# Designing a minibinder for a Eubacteriales carbohydrate-binding protein

The target is a carbohydrate-binding domain-containing protein from Eubacteriales.

Target sequence: MQYQVKTVTEKVDWAQIERIDIMNYPWGSDYMPHTSAWLYRVEGEGFYLKMRCEENEPKAVYKEANDPVYKDSCMEFFANFYPEDEKAGYMNFEMNSNGAILCEYGHPGDRFYLKDKGFDYPKPIVTKGEGYWEVELMIPDTLIQAVYGHDHMTTSGRIKGNFYKCGDETHTAHYGCWNPIENEYPAFHKPEFFGELILG

Starting binder: MTIPEINAEVTQYFKQLLALAYAGKFDEYLELYAEMQERLKDVDVSKLSKASRAKIARLKHIAEQILEAYRNGLTPDEADTDFIRP

Every structure and every change in binding described here is predicted, not measured.

Mutant 1. The starting binder, our first template, takes three swaps: Ala54Thr, His61Asn and Arg85Glu. On helix 3, Ala54 rests against the target's Trp27 and His61 hydrogen-bonds to its Tyr185. In the tail, Arg85 lies against target Tyr70 and forms salt bridges with Glu94 and Glu104. The trio is expected to reduce affinity sharply and is dropped. The mutant cannot be placed reliably on the target, so its contacts are unknown. Repulsion between Glu85 and the two target glutamates is a plausible cause, though the other swaps may contribute.

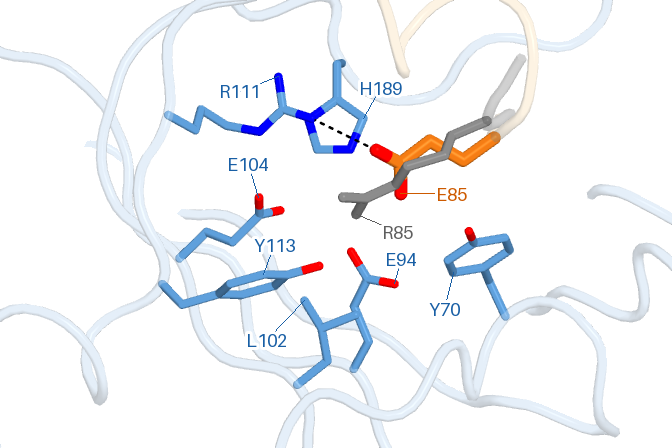
Arg85Glu near target Tyr70, Glu94, Glu104 and Arg111, with the old side chain gray, the new one orange and target residues blue. The close-ups each come from a single predicted structure, whose polar contacts are dashed; the description keeps to bonds found in a majority of the models.

Mutant 2. Ile6Val and Ala69Val change helix positions with no lasting target contact, while Asp80Asn changes a tail residue that only grazes target Gly109. Together they are expected to enhance affinity, and this becomes the template. Asn80 hydrogen-bonds to the backbone of Gly109. An amide can donate a hydrogen bond where a carboxylate cannot, which may help, but the gain cannot be assigned to any one swap.

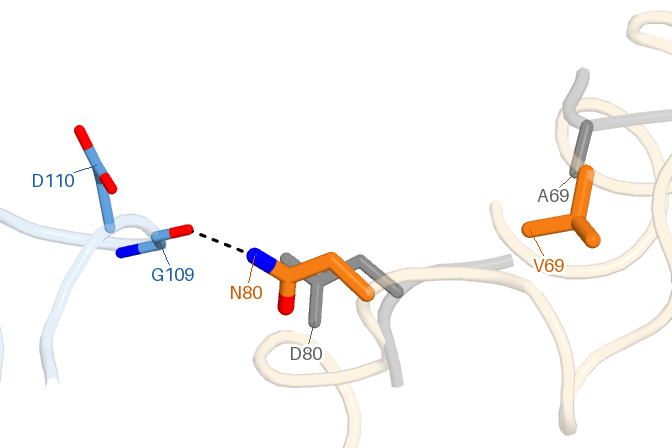
Asp80Asn and Ala69Val, with target Gly109 and Asp110.

Mutant 3. Next come Arg58Tyr, His61Tyr and Arg85Tyr. Arg58 forms a salt bridge with target Asp168, hydrogen-bonds to Tyr175 and leans on Tyr185 and Pro186; His61 and Arg85 have their original partners. The swaps are expected to reduce affinity, so the template stands. The new tyrosines keep much of the packing but none of those salt bridges or hydrogen bonds. Elsewhere, helix 1 gains contacts and binder Ala51 loses a backbone hydrogen bond to target Trp27. Leaving three acidic target residues without their arginines probably costs more than the rings return.

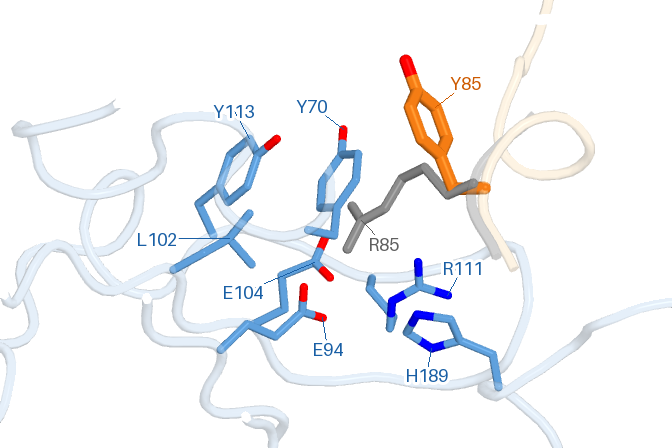
Arg85Tyr beside target Tyr70, Glu94, Glu104 and Arg111.

Mutant 4. Ala54Arg puts a long, charged side chain where a methyl group meets target Trp27. A large reduction in affinity is expected, and the swap is discarded. Arg54 still touches Trp27 and also reaches target Tyr175, Pro186 and the backbone of Ala173. However, binder Ala51 loses its bond to Trp27, and binder Arg58 loses contact with Pro186. The arginine seems too bulky here, making its contacts at its neighbors' expense.

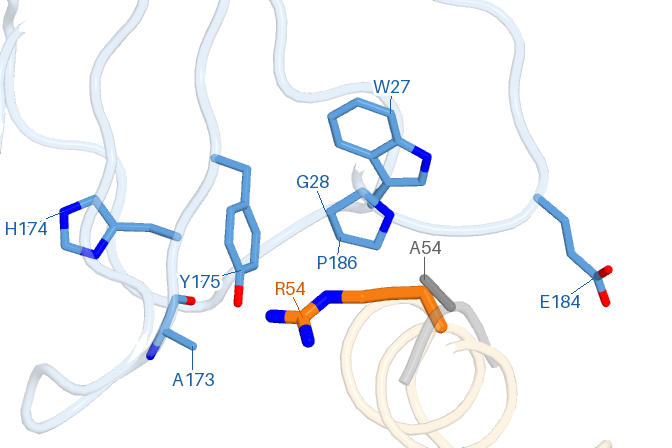
Ala54Arg among target Trp27, Ala173, Tyr175 and Pro186.

Mutant 5. Lys55Met replaces a helix 3 lysine that has no consistent contact with the target. This one swap is expected to enhance affinity greatly, and it joins the template. Met55 makes no lasting target contact either, but helix 1 now does: Lys15 hydrogen-bonds to the backbone of target His171, Leu18 meets target Asp168, and Tyr22 meets target Tyr70. The effect looks indirect. An uncharged, hydrophobic side chain may let the helices settle more favorably against the target.

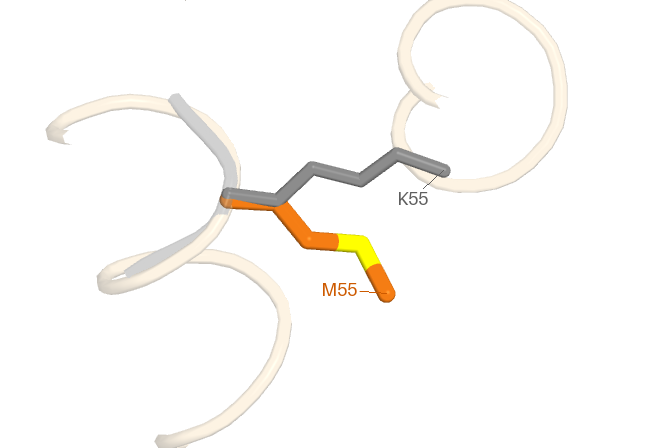
Lys55Met, with no target residue close enough to draw.

Mutant 6. Ala19Ser, Ile66Met and Asn80Asp arrive together. Ala19 just brushes target Glu169, Ile66 has no regular target partner, and Asn80 bonds to the backbone of target Gly109. Affinity is expected to stay about level, and the template is kept. Ser19 remains marginal and Met66 stays out of contact, while Asp80 gives up the hydrogen bond and binder Asp82 stops packing against Gly109. Unless the other swaps compensate, the bond gained in mutant 2 is worth little.

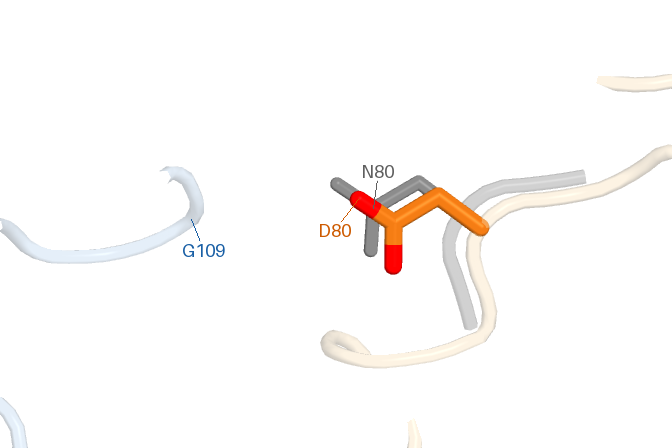
Asn80Asp next to target Gly109.

Mutant 7. Ala57Val enlarges a helix 3 residue that sits against target Glu184 and Tyr185. No real change in affinity is expected, so alanine stays. Valine touches the same two residues, which suggests there is room for its extra methyl groups but nothing more for them to grip.

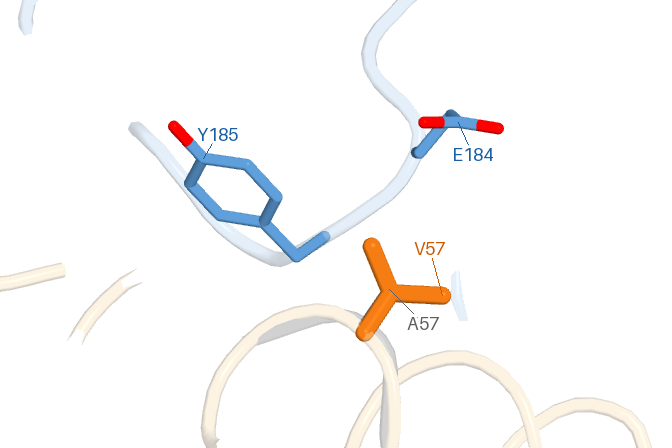
Ala57Val against target Glu184 and Tyr185.

Mutant 8. Ala23Gly and Gly24Lys alter the end of helix 1 and the following loop, neither at a position that engages the target, and Asn80Asp again replaces a partner of target Gly109. Predicted affinity hardly moves, and none is kept. Gly23 and Lys24 find no target partners, and the tail loosens at Gly109 as in mutant 6. This is a second hint that the asparagine is dispensable.

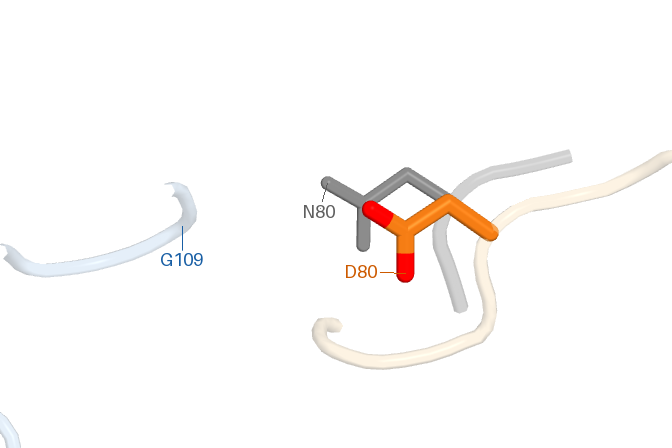
Asn80Asp and the target's Gly109.

Mutant 9. Ala54Ser adds a hydroxyl to the side chain facing target Trp27. The swap is expected to leave affinity much as it is, and is not adopted. Serine keeps the packing and adds a hydrogen bond to the Trp27 backbone. That bond may only repay the cost of taking the hydroxyl out of water. Set beside Ala54Arg, the result suggests that small size is what counts here.

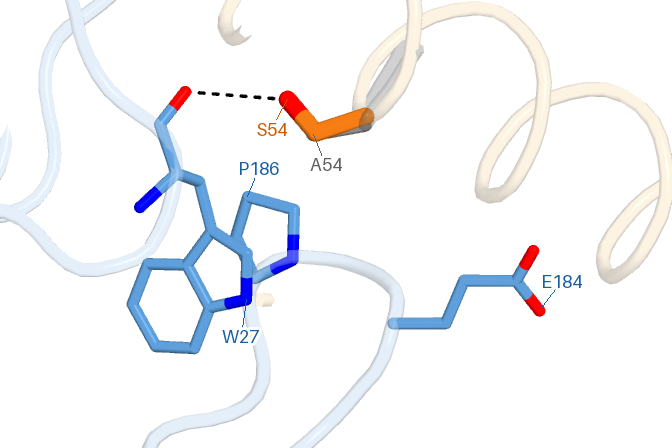
Ala54Ser with target Trp27, Glu184 and Pro186.

Mutant 10. Lys15Leu, Leu18Arg and Tyr22Val rework the contact face of helix 1. Lys15 bonds to the backbone of target His171, and Leu18 rests on target Asp168. Tyr22 hydrogen-bonds to Asp168 and lies against target Tyr70, Lys71 and Glu169. This combination is expected to reduce affinity and is set aside. Leu15 loses touch with the target, and Val22 scarcely reaches Lys71 and Glu169. Arg18 gains a salt bridge and a backbone hydrogen bond with Asp168, plus contact with Glu169. These may add little, since binder Arg58 already pairs with that aspartate.

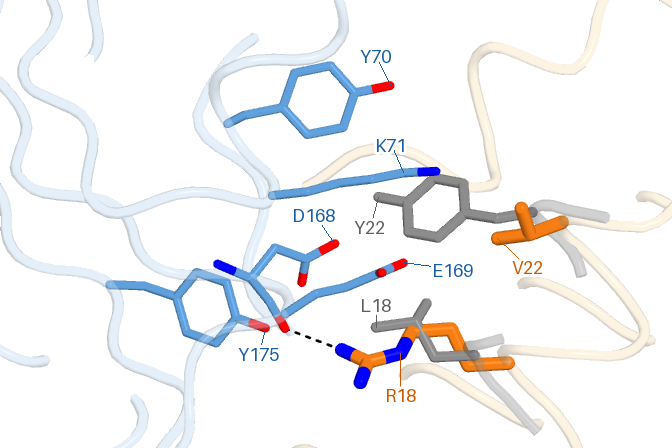
Tyr22Val and Leu18Arg near target Tyr70, Lys71, Asp168 and Glu169.

Mutant 11. Pro86His changes the binder's last residue, which nestles against target Tyr70, Asp168 and Tyr175. Expected affinity is essentially unchanged, so proline remains. Histidine keeps those partners, adds target Cys166, Pro186 and Phe188, and hydrogen-bonds to Asp168, while binder Tyr22 loses its packing against target Glu169. Burying a polar ring and giving up proline's rigidity may offset the wider contact.

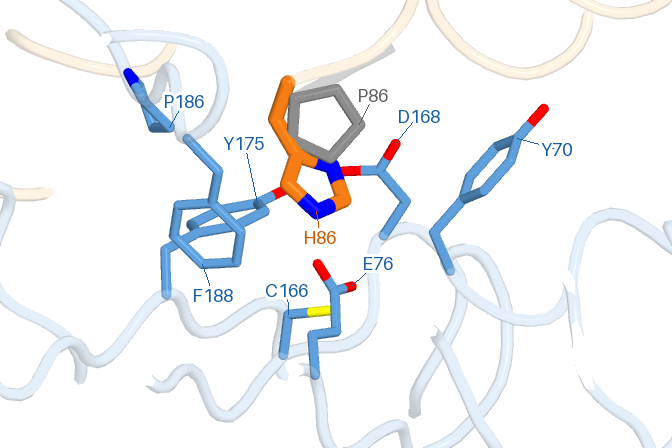
Pro86His among target Tyr70, Cys166, Asp168, Tyr175, Pro186 and Phe188.

Mutant 12. Val69Ile adds one carbon to a helix 3 residue with no persistent target contact. It is expected neither to enhance nor to reduce affinity appreciably, and valine stays. Isoleucine does not engage the target either, as suits a conservative change outside the interface.

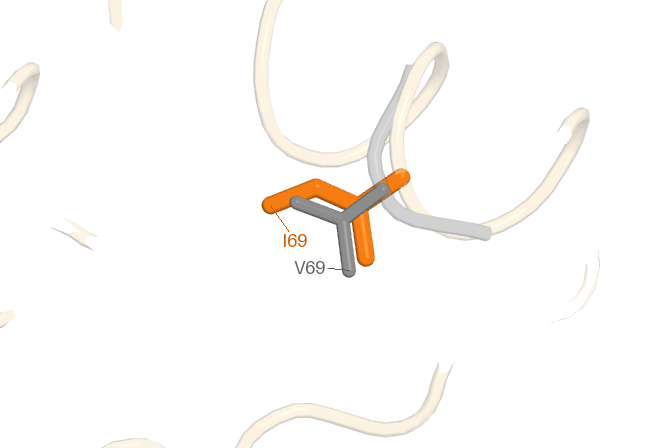
Val69Ile, with no target residue near enough to show.

Mutant 13. Tyr22Gly, Ala51Phe and Ala57Val span two helices. Tyr22 contacts target Tyr70, Lys71, Asp168 and Glu169; Ala51 by now only skims target Trp27, Gly28 and Ser29; and Ala57 meets target Glu184 and Tyr185. Affinity is expected to hold about steady, and the template is retained. Gly22 loses nearly all contact, and Val57 keeps alanine's partners. Phe51 makes a backbone hydrogen bond with Trp27 and packs against target Gly28, Ser29, Ala173 and Tyr175, while binder Met55 reaches target Tyr175 and Pro186. Gains on helix 3 may balance losses on helix 1, or Tyr22 may matter less than its contacts imply.

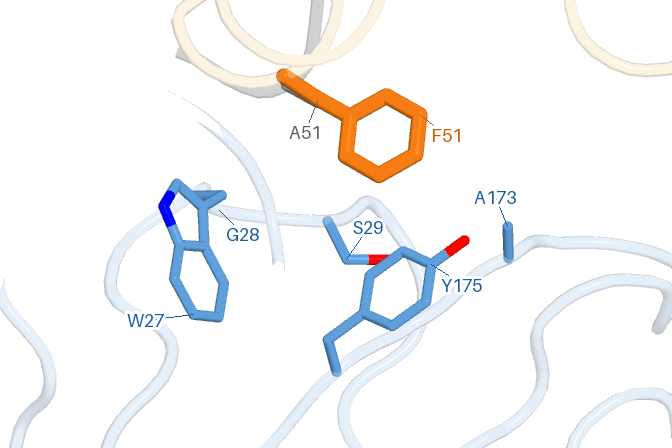
Ala51Phe beside target Trp27, Gly28, Ser29, Ala173 and Tyr175.

Mutant 14. Ala19Ser now appears alone, at the helix 1 position that brushes target Glu169. The prediction is for similar affinity, and the swap is left out. Serine's contact is as faint as alanine's, so its hydroxyl apparently finds nothing useful at this edge of the interface.

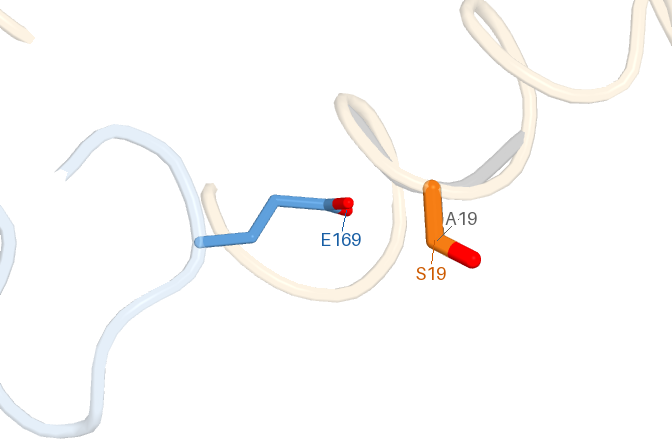
Ala19Ser near target Glu169.

Mutant 15. Leu40Phe changes a helix 2 residue outside the interface, Ala57Asn one that touches target Glu184 and Tyr185, and His61Phe one that packs against and hydrogen-bonds to Tyr185. Little difference in affinity is expected, and the template carries on. Phe40 makes no lasting target contact, Asn57 adds a hydrogen bond to the Glu184 backbone, and Phe61 keeps the packing without the bond. Either one bond substitutes for the other, or ring contact is most of what position 61 supplies.

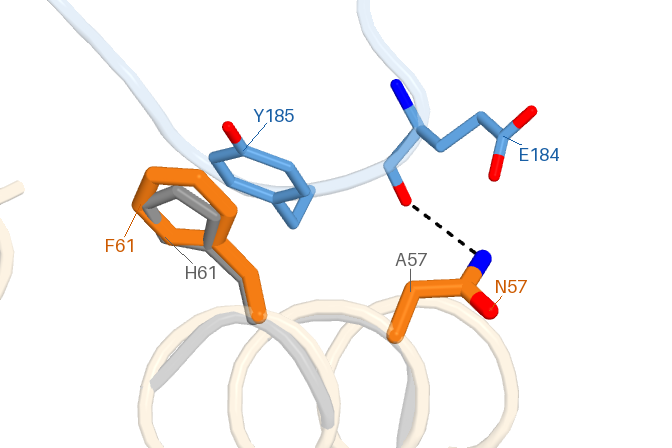
Ala57Asn and His61Phe against target Glu184 and Tyr185.

Mutant 16. Leu18Val shortens the helix 1 side chain resting on target Asp168. Affinity is expected to be about the same, so leucine is kept. Valine only grazes target Asp168 and Glu169, suggesting that this contact between a hydrocarbon and an acidic patch contributes little.

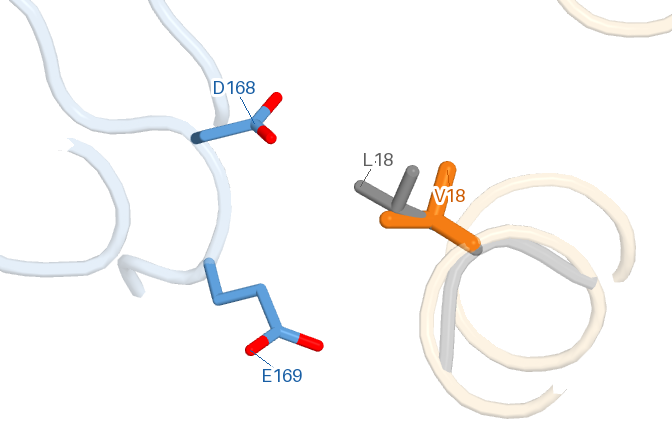
Leu18Val near target Asp168 and Glu169.

The best design overall is mutant 5, which carries Ile6Val, Lys55Met, Ala69Val and Asp80Asn. Its interface is modelled with confidence, and its predicted affinity is far above that of the starting binder.

Final binder: MTIPEVNAEVTQYFKQLLALAYAGKFDEYLELYAEMQERLKDVDVSKLSKASRAMIARLKHIAEQILEVYRNGLTPDEANTDFIRP

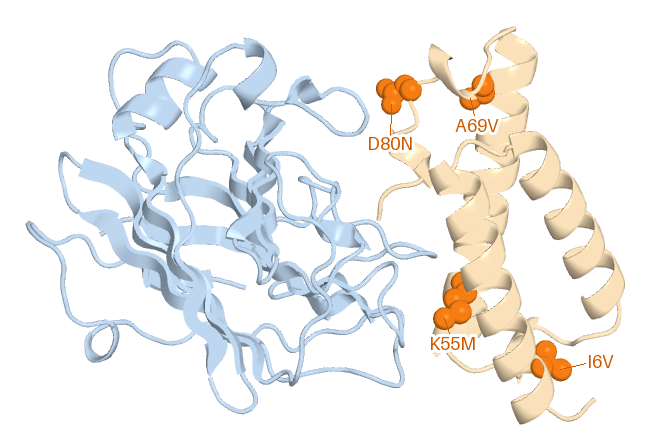
The final complex, with the target pale blue, the binder pale orange and the side chains that differ from the start as orange spheres.

The predictions favor a binder that answers this target's acidic residues with positive charge: Arg58 against target Asp168, and Arg85 against target Glu94 and Glu104. Both mutants that disturb these pairs fare worse, though neither isolates an arginine. Binder position 54 suits a small residue, alanine or serine, against target Trp27. At position 55, methionine in place of lysine gives the clearest predicted gain, apparently by helping binder Lys15, Leu18 and Tyr22 reach the target. A ring at position 61 against target Tyr185, and binder Asp82 paired with target Arg111, round out the modelled interface.

Binder positions 19, 57 and 86 accept the alternatives tried, as does 18 with valine, without predicted benefit. The changes to avoid are a bulky charged residue at 54, acidic or aromatic replacements for the two arginines, and the combined reworking of 15, 18 and 22 seen in mutant 10. Extra contacts alone are a poor guide, since several mutants add them with no gain in predicted affinity.